The ATP-dependent Clp protease adapter protein ClpS from Cyanophyceae poses a problem of mixed chemistry. Its helical site sets greasy methionines and valines beside acidic and amide side chains, so a binder must cover the former without leaving the latter stripped of water and unpaired. The binder here is a 121-residue nanobody. Every structure and outcome below is computed, with no binding measurement behind it.

Target sequence: MSVETLERSSTVRKPAPRYRVLLHNDDYNSMEYVVQTLMQTVASLTQPQAVDIMMEAHTNGLALVITCAQEHAEFYCETLKNHGLISTMEPDE

Starting nanobody, the initial lead: QVQLVETGGGSVQAGDSLTLSCAASERSLSEFNIGWYRQVPGKEREPVAALLLYSGRKNYADSVEGRFTISRDNAKNTMYLRMSSLKPEDTAVYYCAALDYDGGLNMKFYWGQGTQVTVSS

The two are predicted to dock like this:
Amino acid sequence: MSVETLERSSTVRKPAPRYRVLLHNDDYNSMEYVVQTLMQTVASLTQPQAVDIMMEAHTNGLALVITCAQEHAEFYCETLKNHGLISTMEPDE
Amino acid sequence: QVQLVETGGGSVQAGDSLTLSCAASERSLSEFNIGWYRQVPGKEREPVAALLLYSGRKNYADSVEGRFTISRDNAKNTMYLRMSSLKPEDTAVYYCAALDYDGGLNMKFYWGQGTQVTVSS
């Protein structure tokens, strides 16, 4: 019996850990390829959002792609890496 | 097709401030991700500042963070780069840029002609 289960009406349930998926700047991929890959990988991203993410990585070296549950973050991060982009993930704290 | 024209460059002393302007015509700057770049001879253009279209966030290169500010005046269709606490290493040709991405074939950068900024010690 977990402590979170005992107090449903006033219970603090621990949320599932959330993770930040990050895109790093790179010197090999075109801006267009980065935008297209982001949109193909993370279906919830619109074109304007993906362009902003690409531009932030371009300007600052690092950009947040999405915050999500660990399983989805692992999928996104791995898929971005498989397409030649530089991606990492970290706990959202 | 947007045309961009920079003004405001010049020679200044270290520690001075300078504001660059970039007037746009034919299309509104509100349609683009906009920014400033700089180039030292023999090196590639490097990003300095950006104003992101979707989020409205302002991003800066580490070397200028806290000293430079990008802004836009929609009524004048003009963007600005306010540069304070200038250093000799800020010496470069500065270009304004507008990035158009129509979701079709290509991204397209539109560039100004460049304006020289020279900072003496």
């Amino acid at each position: 019996m977990s402590v979170e289960t005992l107090e449903r009406s006033s219970t603090v349930r621990k949320p599932a850990p959330r993770y930040r998926v990050l895109l790093h700047n790179d010197d090999y991929n075109s801006m267009e390829y980065v935008v297209q890959t982001l949109m193909q990988t993370v279906a919830s991203l619109t074109q304007p959002q993906a362009v902003d993410i690409m531009m932030e990585a371009h300007t600052n070296g690092l950009a947040l792609v999405i915050t999500c549950a660990q399983e989805h973050a692992e999928f996104y991060c791995e898929t971005l890496k498989n397409h030649g982009l530089i991606s990492t993930m970290e706990p959202d704290e | 097709q947007v045309q961009l024209v920079e003004t405001g460059g010049g020679s200044v002393q270290a520690g001075d401030s300078l504001t660059l302007s970039c007037a746009a015509s034919e299309r509104s700057l509100s349609e683009f991700n906009i920014g400033w770049y700089r180039q030292v001879p023999g090196k590639e253009r490097e990003p300095v500042a950006a104003l992101l279209l979707y989020s409205g966030r302002k991003n800066y290169a580490d070397s200028v963070e806290g000293r430079f500010t990008i802004s836009r005046d929609n009524a004048k269709n003009t963007m600005y780069l306010r540069m304070s606490s200038l250093k000799p290493e800020d010496t470069a040709v500065y270009y304004c840029a507008a990035l158009d991405y129509d979701g079709g074939l290509n991204m397209k950068f539109y560039w100004g002609q460049g304006t020289q900024v020279t900072v003496s010690s």

Numbering runs sequentially along each chain, not by an antibody scheme. Residues belong to the nanobody unless marked as the target's.

## Round 1: Position 52

Does leucine 52 to arginine improve binding?

Prediction: No, it makes binding far worse. Leu52 in CDR2 rests against target Asp52. Arginine could in principle pair with that acid, yet no reliable complex emerges, suggesting that a long, charged side chain fits poorly here.

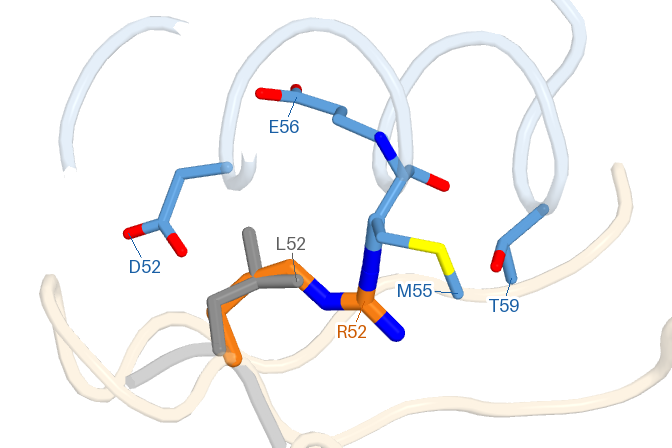
Leucine 52 to arginine, with the old side chain gray, the new one orange, and target Asp52, Met55, Glu56 and Thr59 blue. Each close-up shows one of several predicted models, with close polar atoms joined by dashes; the text goes by what most predictions agree on, which may be fewer bonds.

## Round 2: Position 106

Is there any binding benefit from asparagine 106 to lysine?

Prediction: No benefit, no harm, so the lead stands. Both CDR3 side chains only graze target Glu32, and the added charge finds no salt bridge. Gly103 loses its backbone hydrogen bond to target Gln47 without evident cost.

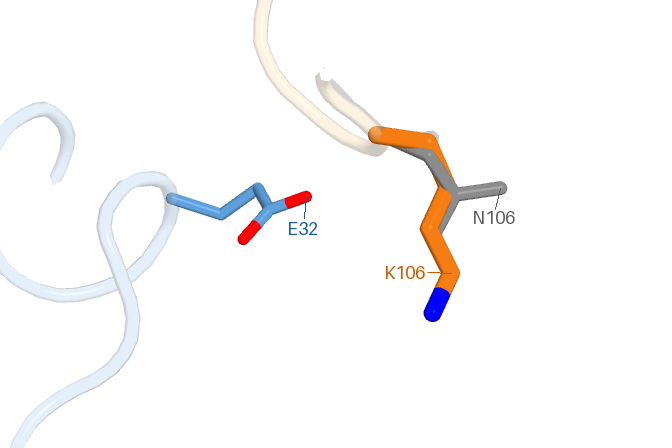
Asparagine 106 to lysine beside target Glu32.

## Round 3: Positions 52, 59 and 99

How does a variant with leucine 52 to phenylalanine, asparagine 59 to leucine and leucine 99 to phenylalanine fare against the current lead?

Prediction: It fares far worse. In the lead, Leu52 meets target Asp52, Asn59 meets target Glu56 and Asn60, and Leu99 covers target Met55. The variant cannot be placed with confidence. Two new rings may crowd the interface, but no single mutation can be blamed.

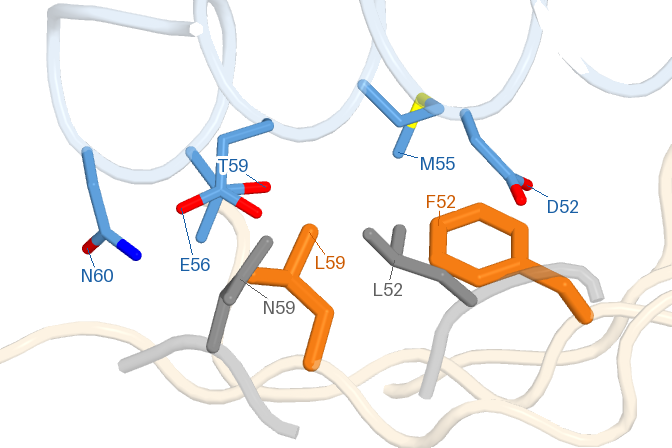
Asparagine 59 to leucine and leucine 52 to phenylalanine near target Asp52, Glu56 and Asn60.

## Round 4: Position 53

What does leucine 53 to glutamine do to complex formation?

Prediction: Complex formation is essentially unaffected, and Leu53 stays. This CDR2 position hydrogen bonds to target Asp52 through the backbone, which glutamine preserves. The bond from Gly103 to target Gln47 again disappears.

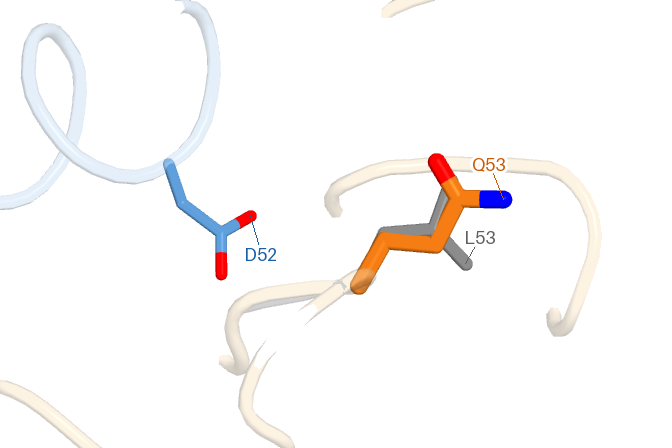
Leucine 53 to glutamine beside target Asp52.

## Round 5: Positions 101 and 102

Would a variant with tyrosine 101 to leucine and aspartate 102 to threonine outcompete the current lead?

Prediction: No, plausibly it would lose. In CDR3, Tyr101 spans target Val35, Gln47 and Val51, whereas leucine reaches only the last. Position 102 gives up a faint contact with target Gln47. Leu105 gains target Gln36, but Gly103 loses its hydrogen bond and Met107 leaves target Met54. The missing ring is a likely, though unisolated, cause.

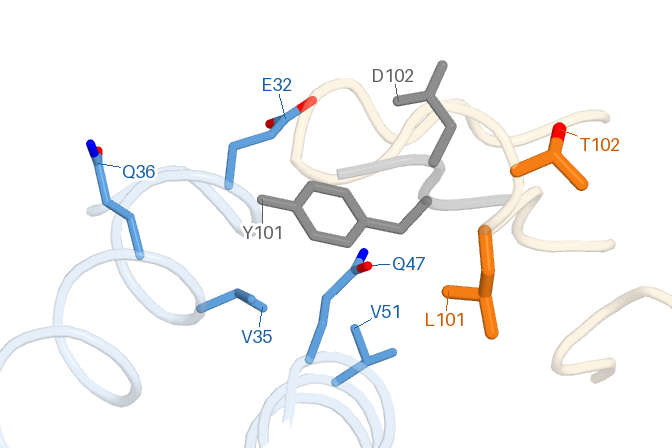
Tyrosine 101 to leucine and aspartate 102 to threonine near target Val35, Gln47 and Val51.

## Round 6: Positions 52 and 54

Do leucine 52 to arginine and tyrosine 54 to lysine improve binding?

Prediction: No, they make binding far worse. Tyr54 lies across target Pro48, Gln49 and Asp52, hydrogen bonding to the latter two, while the variant has no convincing bound arrangement. Arg52 alone already has that effect, so lysine's share is unknown.

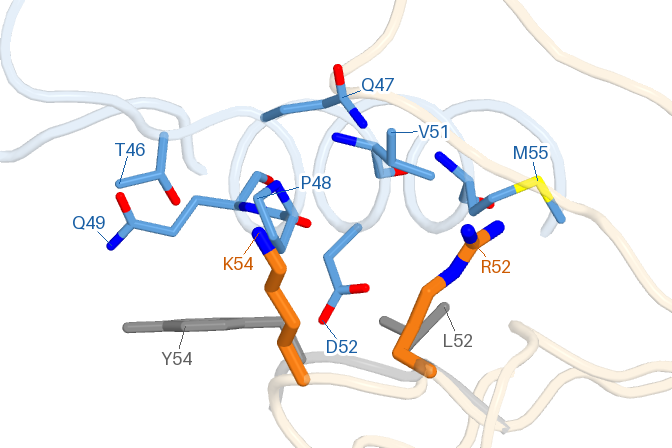
Leucine 52 to arginine and tyrosine 54 to lysine, overlaid on the lead's pose near target Pro48, Gln49 and Asp52.

## Round 7: Positions 104 and 106

Is there any binding benefit from glycine 104 to aspartate with asparagine 106 to threonine?

Prediction: Neither benefit nor harm, and neither is kept. Position 104 loses its glancing contact with target Glu32, position 106 retains one, and Gly103 loses its bond to target Gln47. These contacts appear to contribute little.

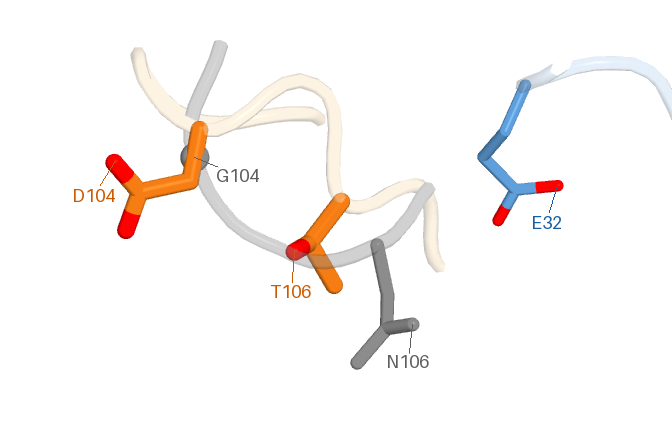
Glycine 104 to aspartate and asparagine 106 to threonine beside target Glu32.

## Round 8: Positions 53, 103 and 106

How does a variant with leucine 53 to histidine, glycine 103 to proline and asparagine 106 to serine fare?

Prediction: It fares better and becomes the current lead. His53 keeps the backbone bond to target Asp52, and Ser106 has no stable contact. Pro103 only brushes target Gln47, whose backbone hydrogen bond now involves Asp102. Framework Pro47 gains target His58 and Tyr101 gains target Pro48, while Asn59 leaves target Asn60. Proline restricts backbone motion and may steady CDR3, but the three effects cannot be separated here.

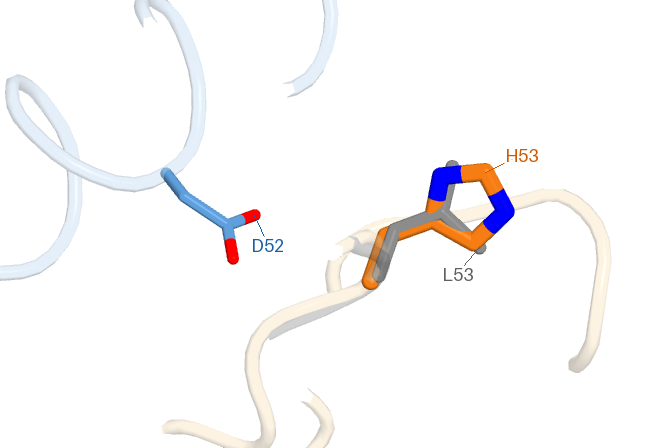
Leucine 53 to histidine beside target Asp52.

## Round 9: Positions 52 and 106

What do leucine 52 to methionine and serine 106 to threonine do to complex formation?

Prediction: Complex formation is disfavoured. Methionine keeps leucine's contacts with target Asp52 and Met55, and Thr106 skims target Glu32. Asn33 gains a hydrogen bond to target Asp52 as His53 loses one. Branched leucine may fit better than flexible methionine, though the contacts do not settle the cause.

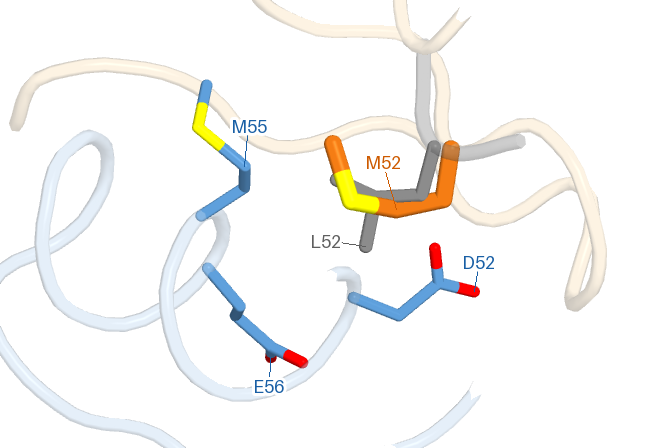
Leucine 52 to methionine near target Asp52, Met55 and Glu56.

## Round 10: Positions 55 and 99

Would a variant with serine 55 to glycine and leucine 99 to tyrosine outcompete the current lead?

Prediction: No, plausibly it would lose by a wide margin. No dependable pose is found. Glycine removes the hydroxyl with which Ser55 bonds to target Asp52, and tyrosine puts a larger, polar-tipped ring where Leu99 meets target Met55. Either could be responsible.

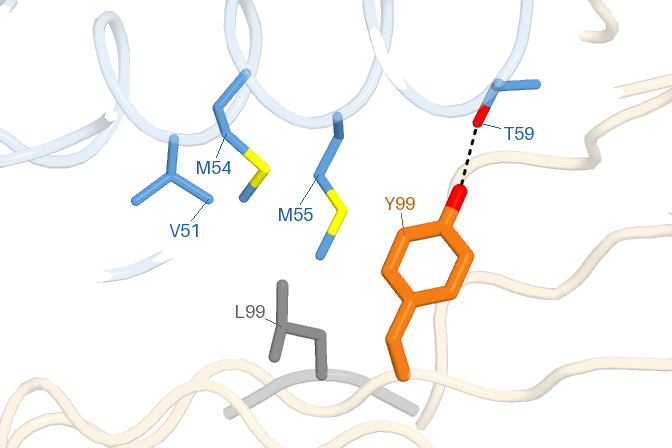
Leucine 99 to tyrosine near target Val51, Met54, Met55 and Thr59.

## Round 11: Positions 33, 103 and 107

Do asparagine 33 to histidine, proline 103 to alanine and methionine 107 to leucine improve binding?

Prediction: No, they make binding worse. His33 in CDR1 keeps target Met55, adding contact with target Val51 and a hydrogen bond to target Asp52. Ala103, like proline, grazes target Gln47. Met107 reaches target Met31, Glu32, Val35 and Met54, but leucine manages only the first two. That shorter reach may outweigh the gains.

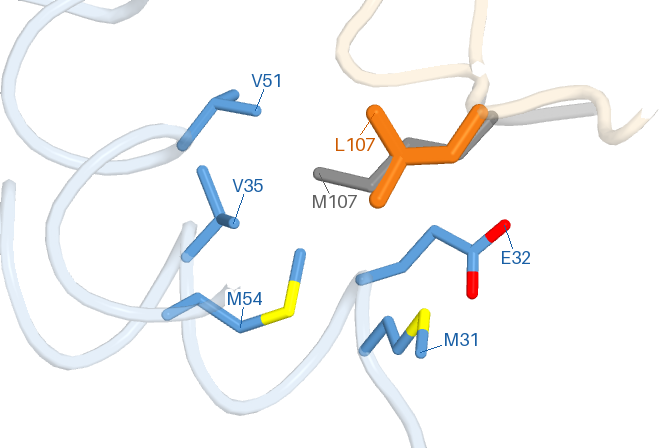
Methionine 107 to leucine near target Met31, Glu32, Val35 and Met54.

## Round 12: Position 105

Is there any binding benefit from leucine 105 to glycine?

Prediction: Yes, a benefit is expected, and Gly105 joins the lead. Leucine lies against target Gln36 and Gln47, whereas glycine only skims target Glu32 and Gln47. Tyr101 also loses target Pro48. These losses do not explain the gain; perhaps glycine lets CDR3 turn with less strain.

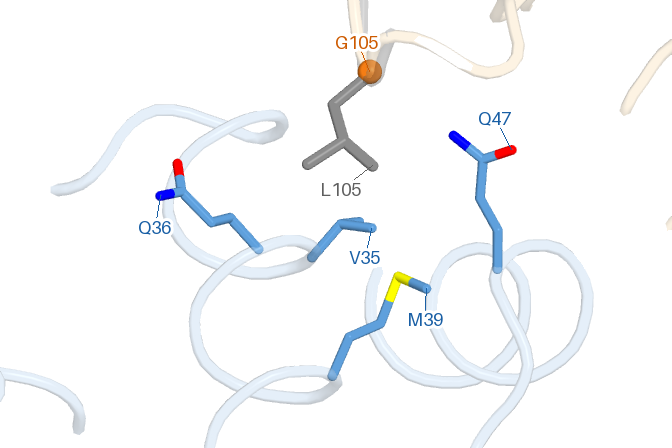
Leucine 105 to glycine near target Gln36 and Gln47.

## Round 13: Positions 57 and 102

How does a variant with arginine 57 to lysine and aspartate 102 to glutamine fare?

Prediction: It fares worse. Lysine preserves the CDR2 salt bridge to target Glu56 and adds packing there, but Gln102 loses the backbone bond to target Gln47. That loss is the visible suspect, although lysine is not cleared.

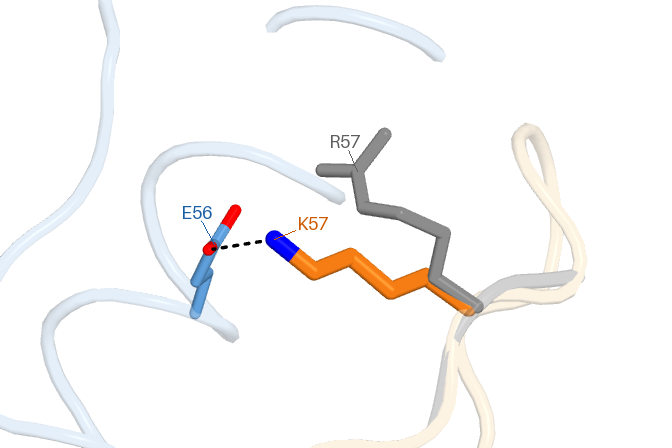
Arginine 57 to lysine beside target Glu56.

## Round 14: Positions 53, 105 and 107

What do histidine 53 to glutamine, glycine 105 to isoleucine and methionine 107 to leucine do to complex formation?

Prediction: Complex formation is disfavoured. Gln53 keeps the backbone bond to target Asp52, and Ile105 finds no lasting partner. Leu107 again misses target Val35 and Met54, and Asp102 loses its bond to target Gln47. All three mutations may contribute.

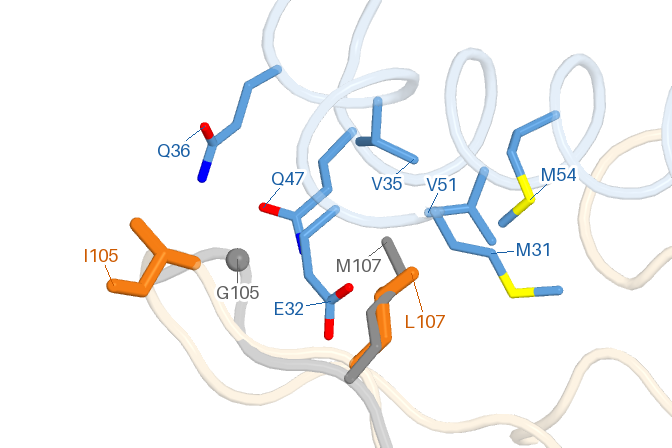
Methionine 107 to leucine and glycine 105 to isoleucine near target Met31, Val35, Gln47 and Met54.

## Round 15: Position 106

Would the serine 106 to lysine variant outcompete the current lead?

Prediction: No, plausibly it would lose. Both residues scarcely reach target Glu32, so the contacts offer no explanation. Lysine is neutral in round 2, but there it replaces asparagine in a different loop sequence.

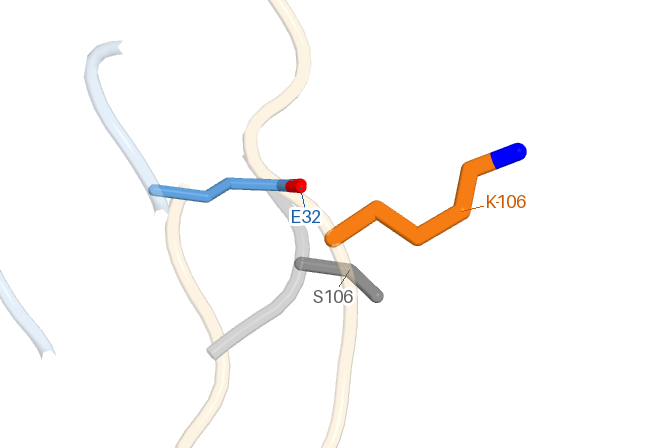
Serine 106 to lysine beside target Glu32.

## Round 16: Position 53

Does histidine 53 to glutamine alone improve binding?

Prediction: No, it makes binding worse. The backbone bond to target Asp52 survives, leaving the loss unexplained. Since glutamine matches leucine in round 4, histidine may account for some of the gain in round 8.

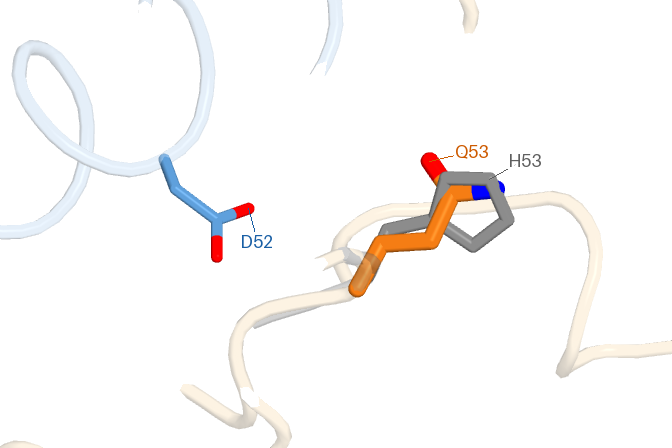
Histidine 53 to glutamine beside target Asp52.

## Round 17: Positions 33 and 108

Is there any binding benefit from asparagine 33 to threonine with lysine 108 to tyrosine?

Prediction: Yes, a benefit is expected, and both are kept. Thr33 touches target Met55 as asparagine does, and its methyl group may suit that greasy neighbour. Neither residue at 108 holds a target contact, so any effect there is probably indirect. Neither mutation can be credited alone.

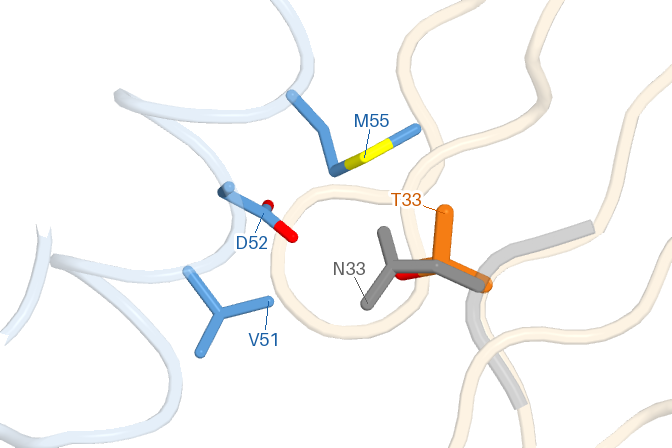
Asparagine 33 to threonine near target Val51, Asp52 and Met55.

## What ClpS wants from a binder

The best design is that of round 17, predicted to be far better than the start. It carries Thr33, His53, Pro103, Gly105, Ser106 and Tyr108.

Final sequence: QVQLVETGGGSVQAGDSLTLSCAASERSLSEFTIGWYRQVPGKEREPVAALLHYSGRKNYADSVEGRFTISRDNAKNTMYLRMSSLKPEDTAVYYCAALDYDPGGSMYFYWGQGTQVTVSS

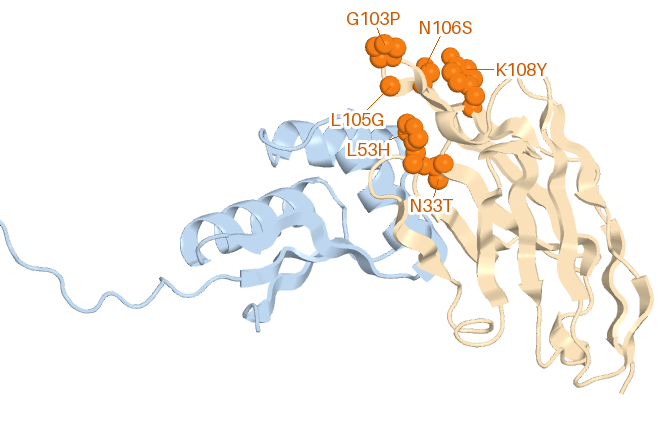
The final complex, with the target pale blue, the nanobody pale orange and side chains that differ from the start as orange spheres.

The predictions favor nonpolar cover for the target's methionines. Leu52, Leu99 and Thr33 meet target Met55, Phe109 meets target Met31, and the long Met107 extends to target Val35 and Met54. Broad rings at Tyr54 and Tyr101 cover target Pro48 and Val51 respectively. Polar partners complete the interface: Ser55 for target Asp52, Arg57 for target Glu56, framework Tyr37 for target His58, and a backbone bond between Asp102 and target Gln47.

They also favor histidine at 53, glycine at 105 and serine over lysine at 106, for reasons that contacts alone do not reveal. They argue against arginine at 52 despite the nearby acids and, less certainly because the mutations come in groups, against rings at 52 and 99 or leucine at 101 and 107.